User: A phenylalanine midway along a helix of Rpo11, a DNA-directed RNA polymerase subunit from the Asgard group, faces a cluster of aromatic rings on this minibinder.

Target: MKVIENTKYQLVAEIRGEGHSFCNLLRKTLLEEESVEFAGYNIDHPLLASPVFTLRTKRRQANVVLREGLDRMLARTDEFRKRFEQAVSDHGIDQSA

Starting binder: SKKEVVRILLDFADEYERKGDGFYSALFRETAEIVAKAPESADPVALVMAHFDKVLREVKENR

Folding the sequences together gives this model.
């Protein structure tokens, strides 16, 4: 992540390595927080440019809110991974063979 | 099999879409597409786990 702006209540950063999927996941996660006034991203040139993500908060520092949101993303993705493993087991798919 | 893994992923995507969690449904749909495009020699479960691990790593890298 390349930080473009980091003020108390606004963080603007370039997201490397991922496009629409990661940014949409991050946006949805951050909007769960009451302190988030705006979360969104823009990709000027889908073939050439990385997404630019904007987070604006009202009472809490934007970088703190972002860090907490990323932590929740980690936990939820790991939980969904485990749910997939359970579904594979339930369908009788033999992963070791 | 590859087909079974894709169906599981799409079933999860549909479930979360119905719950209004379009965000996580997109994750499962993207993963299903990756598995569907993979060669028959690839382990479809391993591909899913690698994609989830990549997402987790990307989150950690963007802190």

How should I judge substitutions in the binder?

Reply: That residue is the target's Phe80, part of a largely helical surface met by the binder's three helices. Each step is compared with the baseline, the best design so far. All structures and outcomes here are predicted by a model, not measured.

User: Leu9, in helix 1, rests against target Phe84. What does Leu9→Ile do?

Reply: Computed binding stays about level, so the baseline stands. Isoleucine also reaches Phe84, suggesting that either hydrophobic shape serves.

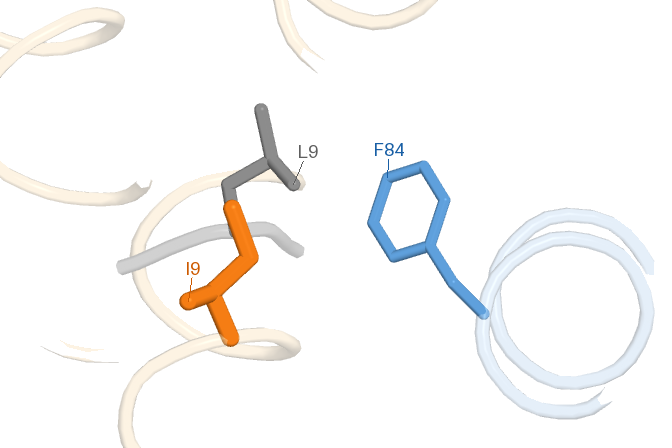
Leu9→Ile beside target Phe84, with the old side chain gray, the new one orange and the target blue. The close-ups each come from a single predicted structure, whose polar contacts are dashed; the description keeps to bonds found in a majority of the models.

User: Glu4, in the same helix, touches target Ile93. What about Glu4→Arg?

Reply: There is no real change in computed binding, and Glu4 stays. Arginine keeps that contact and hydrogen bonds to the backbone of target His91, but a bond at this edge of the site seems worth little.

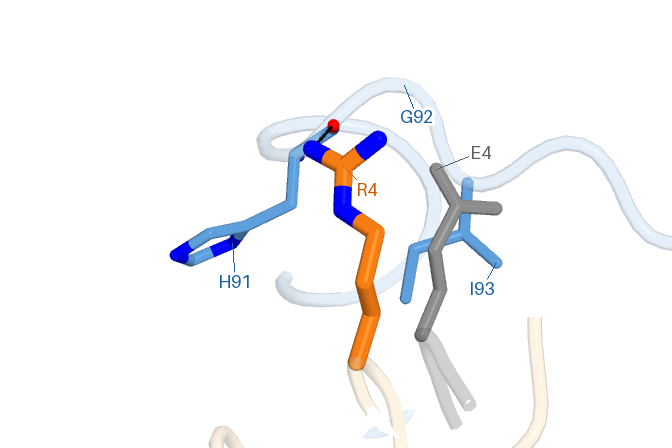
Glu4→Arg near target His91, Gly92 and Ile93.

User: In helix 2, Tyr24 lies against target Arg76 and Phe80. How does Tyr24→Ile fare?

Reply: Computed binding holds steady, leaving the baseline as it is. Isoleucine meets both partners, so the ring and hydroxyl appear dispensable.

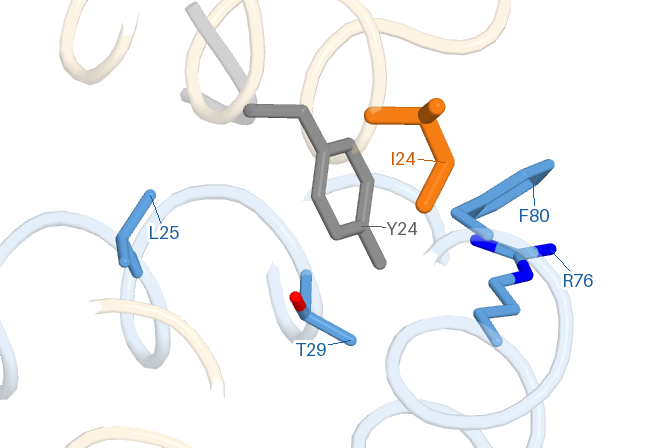
Tyr24→Ile with target Leu25, Thr29, Arg76 and Phe80.

User: Phe52, in helix 3, contacts target Arg81 and Phe84. And Phe52→Glu?

Reply: It leaves computed binding much the same and is not kept. Glutamate touches target Thr77 and Phe80 and forms a salt bridge with Arg81, while binder Lys54 loses its bridge to target Glu18. Gains and losses may cancel.

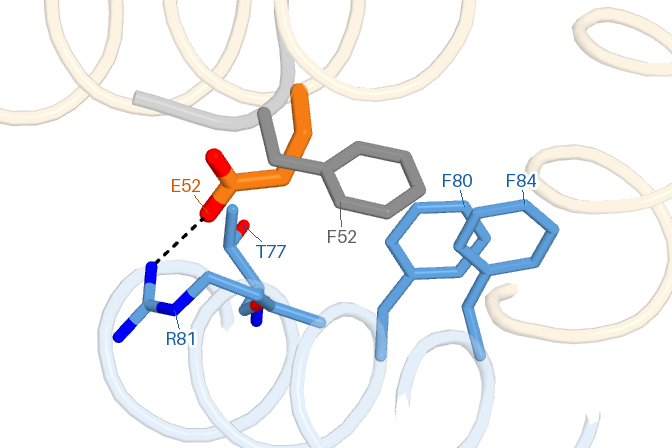
Phe52→Glu among target Thr77, Phe80, Arg81 and Phe84.

User: Take that same phenylalanine along with Glu58, which touches target Phe22 from further along helix 3: Phe52→Arg + Glu58→Ala.

Reply: Computed binding goes up sharply, and this becomes the baseline. Arg52 lies along target Thr77, Phe80 and Arg81, hydrogen bonds to the Thr77 backbone and makes a salt bridge with Asp78. Ala58 sits against target Glu18 and Phe22.

Arginine's long stem and charged tip plausibly suit this mixed surface despite the positive Arg81 nearby, and alanine removes an acid near Glu18. Neither substitution can be credited alone.

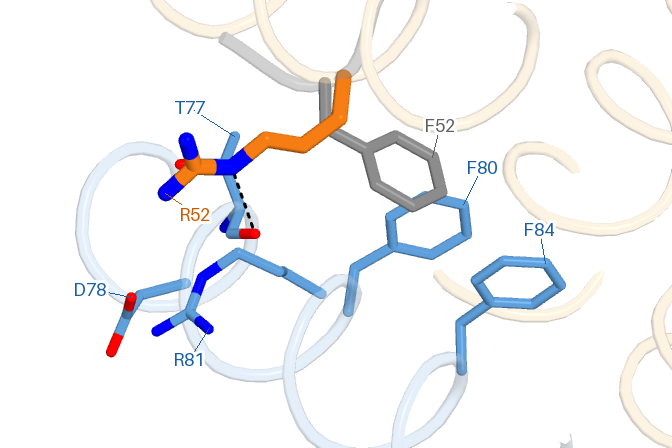
Phe52→Arg with target Thr77, Asp78, Phe80, Arg81 and Phe84.

User: In helix 2, Phe23 meets target Leu25, Met73 and Arg76, while Leu27 meets target Leu25 and Phe80. What follows from Phe23→Ile + Leu27→Lys?

Reply: Computed binding goes down steeply, and the pair is dropped. The binder cannot be placed reliably, so there are no new contacts to read. Losing a ring and bringing a charge to a hydrophobic patch could each contribute.

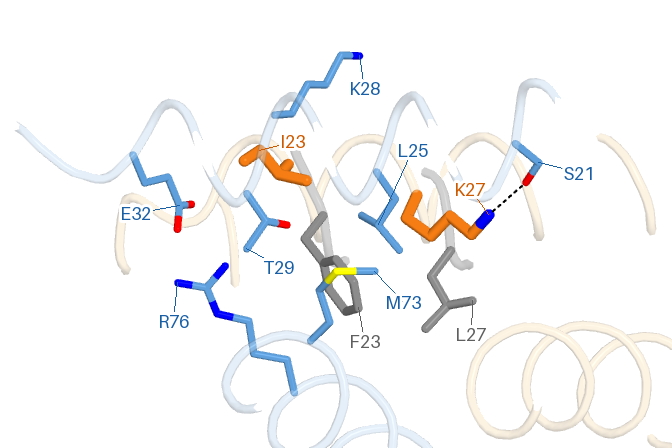
Phe23→Ile + Leu27→Lys near target Leu25, Lys28, Met73 and Arg76.

User: Leu56, in helix 3, leans on target Leu74. What happens with Leu56→Pro?

Reply: A large fall in computed binding leaves the baseline in place. No trustworthy arrangement of the complex emerges. Proline lacks a backbone amide hydrogen and probably disrupts the helix.

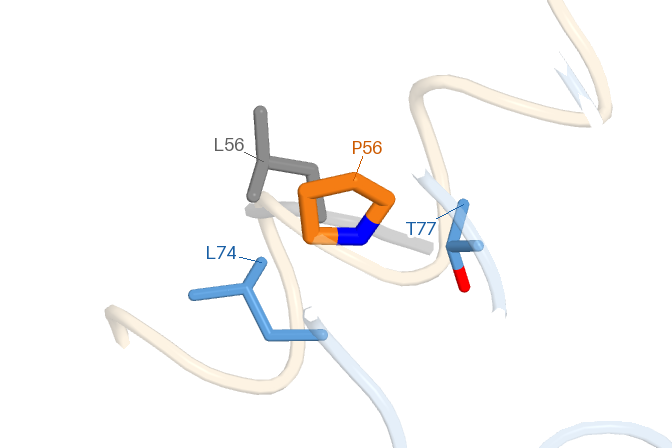
Leu56→Pro beside target Leu74 and Thr77.

User: What about Arg52→Phe + Leu56→Ala, replacing the partners of target Asp78 and Leu74?

Reply: Computed binding goes down, so neither is kept. Phenylalanine contacts target Phe80, Arg81 and Phe84 but cannot supply the salt bridge or hydrogen bond, and alanine only grazes target Leu74 and Thr77. Either loss could be responsible.

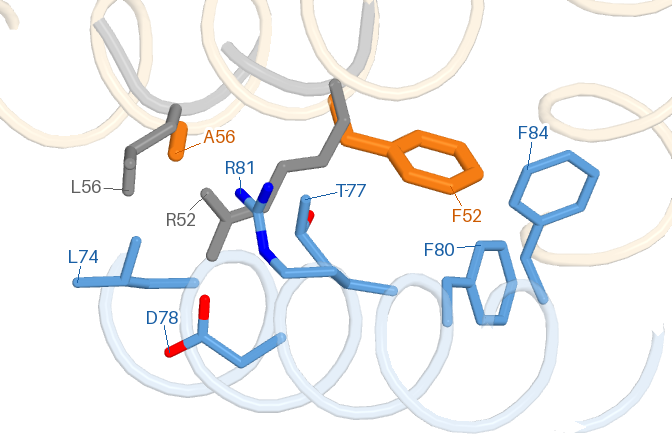
Arg52→Phe + Leu56→Ala with target Leu74, Thr77, Asp78, Phe80, Arg81 and Phe84.

User: Also in helix 3, Val48 touches target Phe80 and Phe84, and Val55 touches target Leu25 and Thr77. How does Val48→Leu + Val55→Ile compare?

Reply: This step sends computed binding far down, and both valines stay. Leu48 adds target Arg81, Ile55 loses Thr77, and in helix 1 Ile8 parts from target Phe84 and Ala87 and Phe12 from target Arg83. The extra bulk may shift how the whole binder sits.

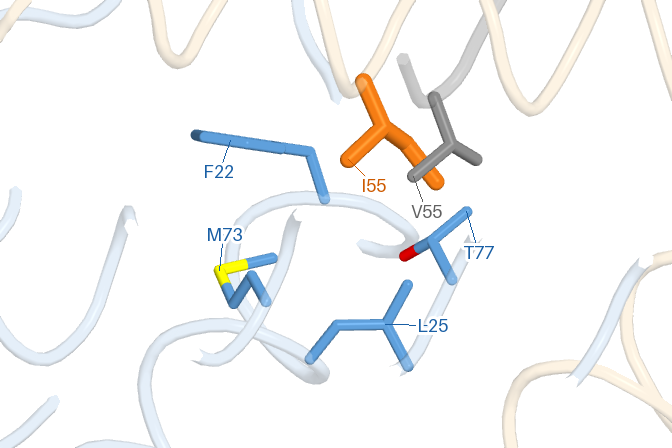
Val55→Ile among target Phe22, Leu25, Met73 and Thr77.

User: Val59, late in helix 3, contacts target Leu70, Met73 and Leu74. What does Val59→Ala give?

Reply: Computed binding goes up, making this the baseline. Alanine retains only Leu74, so direct contacts do not explain the gain. A smaller side chain may let the helix settle better, and binder Glu61 is no longer close to the like charge of target Glu18.

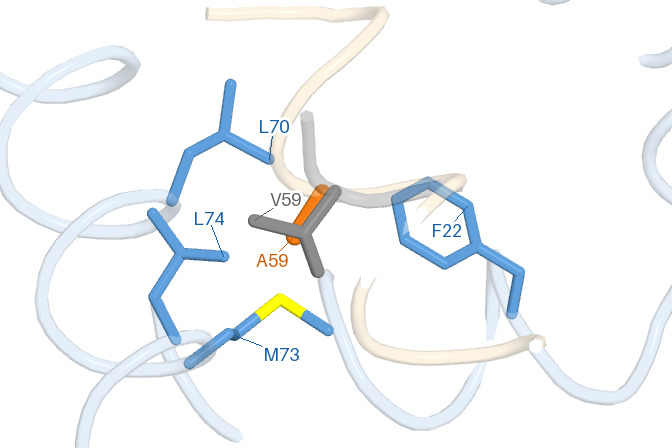
Val59→Ala with target Phe22, Leu70, Met73 and Leu74.

User: Asn62, at that helix's end, touches target Met1 and hydrogen bonds to its backbone. And Asn62→His?

Reply: Asn62 stays, because computed binding goes down. Histidine keeps the bond and adds target Ile15, while binder Arg63 loses touch with target Leu74. The ring might displace the binder's tail, though the cause is unclear.

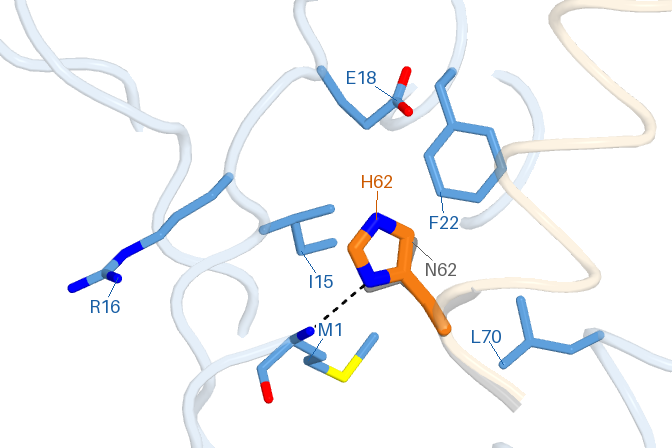
Asn62→His near target Met1, Ile15, Glu18 and Phe22.

User: Phe28 in helix 2 meets target Phe80, and Leu56 now meets target Leu74 and Thr77. What comes of Phe28→Tyr + Leu56→Arg?

Reply: The pair takes computed binding up and joins the baseline. Tyr28 still meets Phe80, while Arg56 keeps Thr77 and trades Leu74 for a salt bridge with target Asp78. That charge pairing is a plausible reason, but the tyrosine's share cannot be separated.

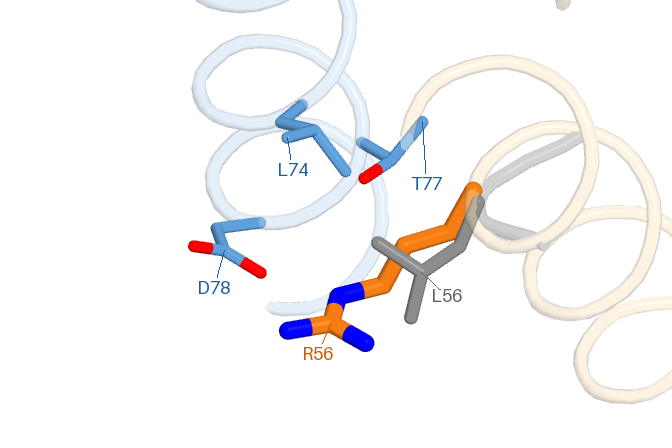
Leu56→Arg beside target Leu74, Thr77 and Asp78.

User: Consider Glu4→Val + Phe23→Asp. The glutamate touches target Ile93, and the ring covers target Leu25, Met73 and Arg76.

Reply: Computed binding goes down, and the baseline holds. Val4 contacts target His91 and Ile93. Asp23 forms salt bridges with target Arg72 and Arg76, but leaves Leu25 and Met73 and approaches the negative Glu32. The bridges probably fail to repay the lost hydrophobic cover, although valine may also play a part.

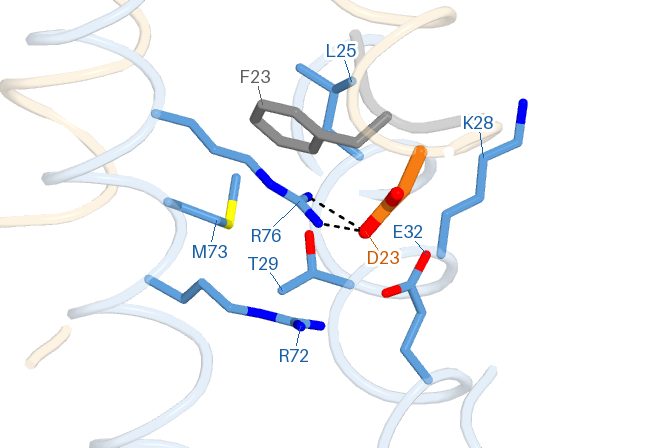
Phe23→Asp with target Leu25, Glu32, Arg72, Met73 and Arg76.

User: Ile8, in helix 1, sits against target Phe84, Ala87 and His91. What about Ile8→His?

Reply: Computed binding hardly moves, so Ile8 remains. Histidine touches target His91 and Ile93, while binder Val45 picks up target Phe84, perhaps compensating.

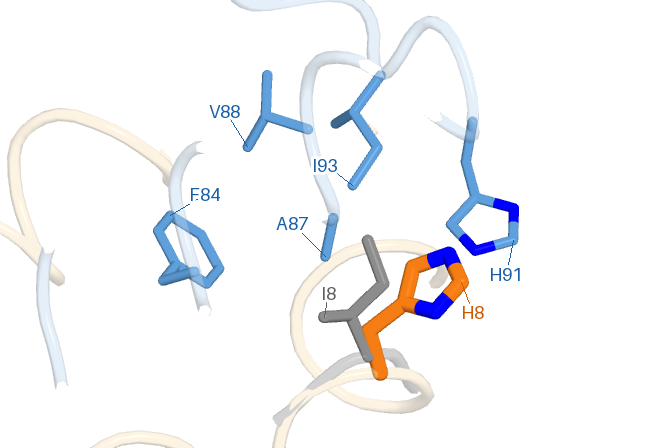
Ile8→His near target Phe84, Ala87, His91 and Ile93.

User: Phe12 in helix 1 rests on target Arg83 and Ala87, and Ala59 on target Leu74. How does Phe12→Asp + Ala59→Met do?

Reply: Computed binding goes down a long way, and both are discarded. Asp12 finds no lasting partner, and binder Glu15 loses its salt bridge to target Arg83. Met59 reaches target Phe22, Leu70, Met73, Leu74 and Thr77. The missing ring, crowding at position 59, or both may be to blame.

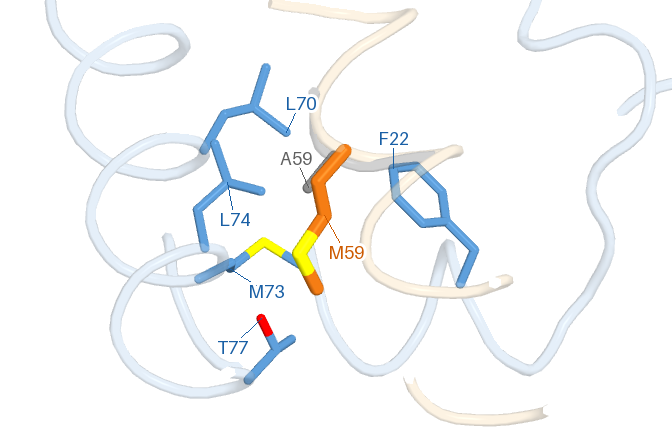
Ala59→Met among target Phe22, Leu70, Met73, Leu74 and Thr77.

User: Returning to Ile8, against target Phe84, Ala87 and His91, what does Ile8→Met do?

Reply: Computed binding is essentially unchanged, as is the baseline. Methionine keeps those partners and adds target Val88 and Ile93. The position seems tolerant, with little reward for extra reach.

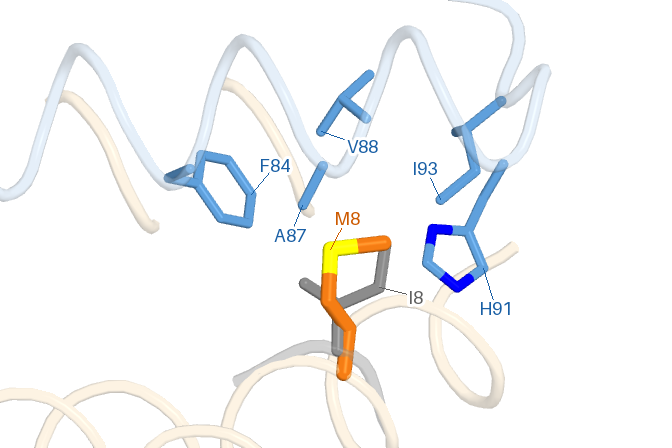
Ile8→Met with target Phe84, Ala87, Val88, His91 and Ile93.

User: Which design ranks highest overall?

Reply: The one carrying Phe28→Tyr + Phe52→Arg + Leu56→Arg + Glu58→Ala + Val59→Ala. Its computed binding is far above the start's, and its interface is predicted with confidence.

Final binder: SKKEVVRILLDFADEYERKGDGFYSALYRETAEIVAKAPESADPVALVMAHRDKVRRAAKENR

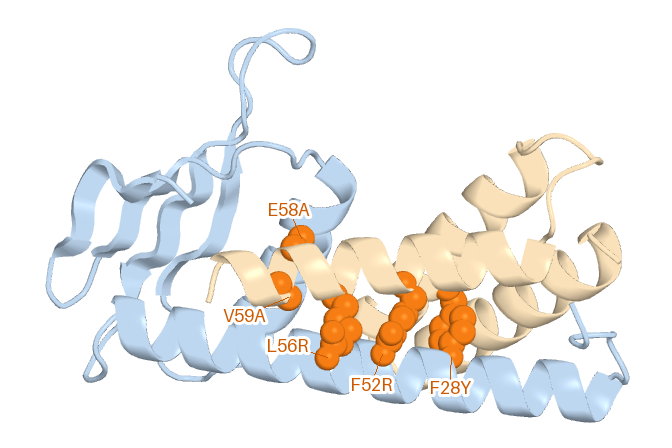
The whole final complex, with the target pale blue, the binder pale orange and side chains that differ from the start as orange spheres.

User: So what does this target want from a binder?

Reply: The predictions favor hydrophobic cover bordered by matched charges. Binder Leu27, Tyr28 and Val48 surround target Phe80, Phe23 covers target Leu25 and Met73, and the nonpolar face of helix 1, including Phe12, lies along target Phe84 and Ala87. Arginines at binder positions 52 and 56 pair with target Asp78, though each arrives alongside another substitution.

Elsewhere on helix 3, the predictions prefer compact side chains: valines at 48 and 55, alanines at 58 and 59, and asparagine over histidine at 62. Only the preferences at 59 and 62 rest on single substitutions. Binder positions 4, 8, 9 and 24 tolerate the alternatives tried singly.

The predictions argue against proline within helix 3, added bulk at its close-fitting positions and, judging from paired substitutions, charges in place of the binder's Phe12, Phe23 or Leu27.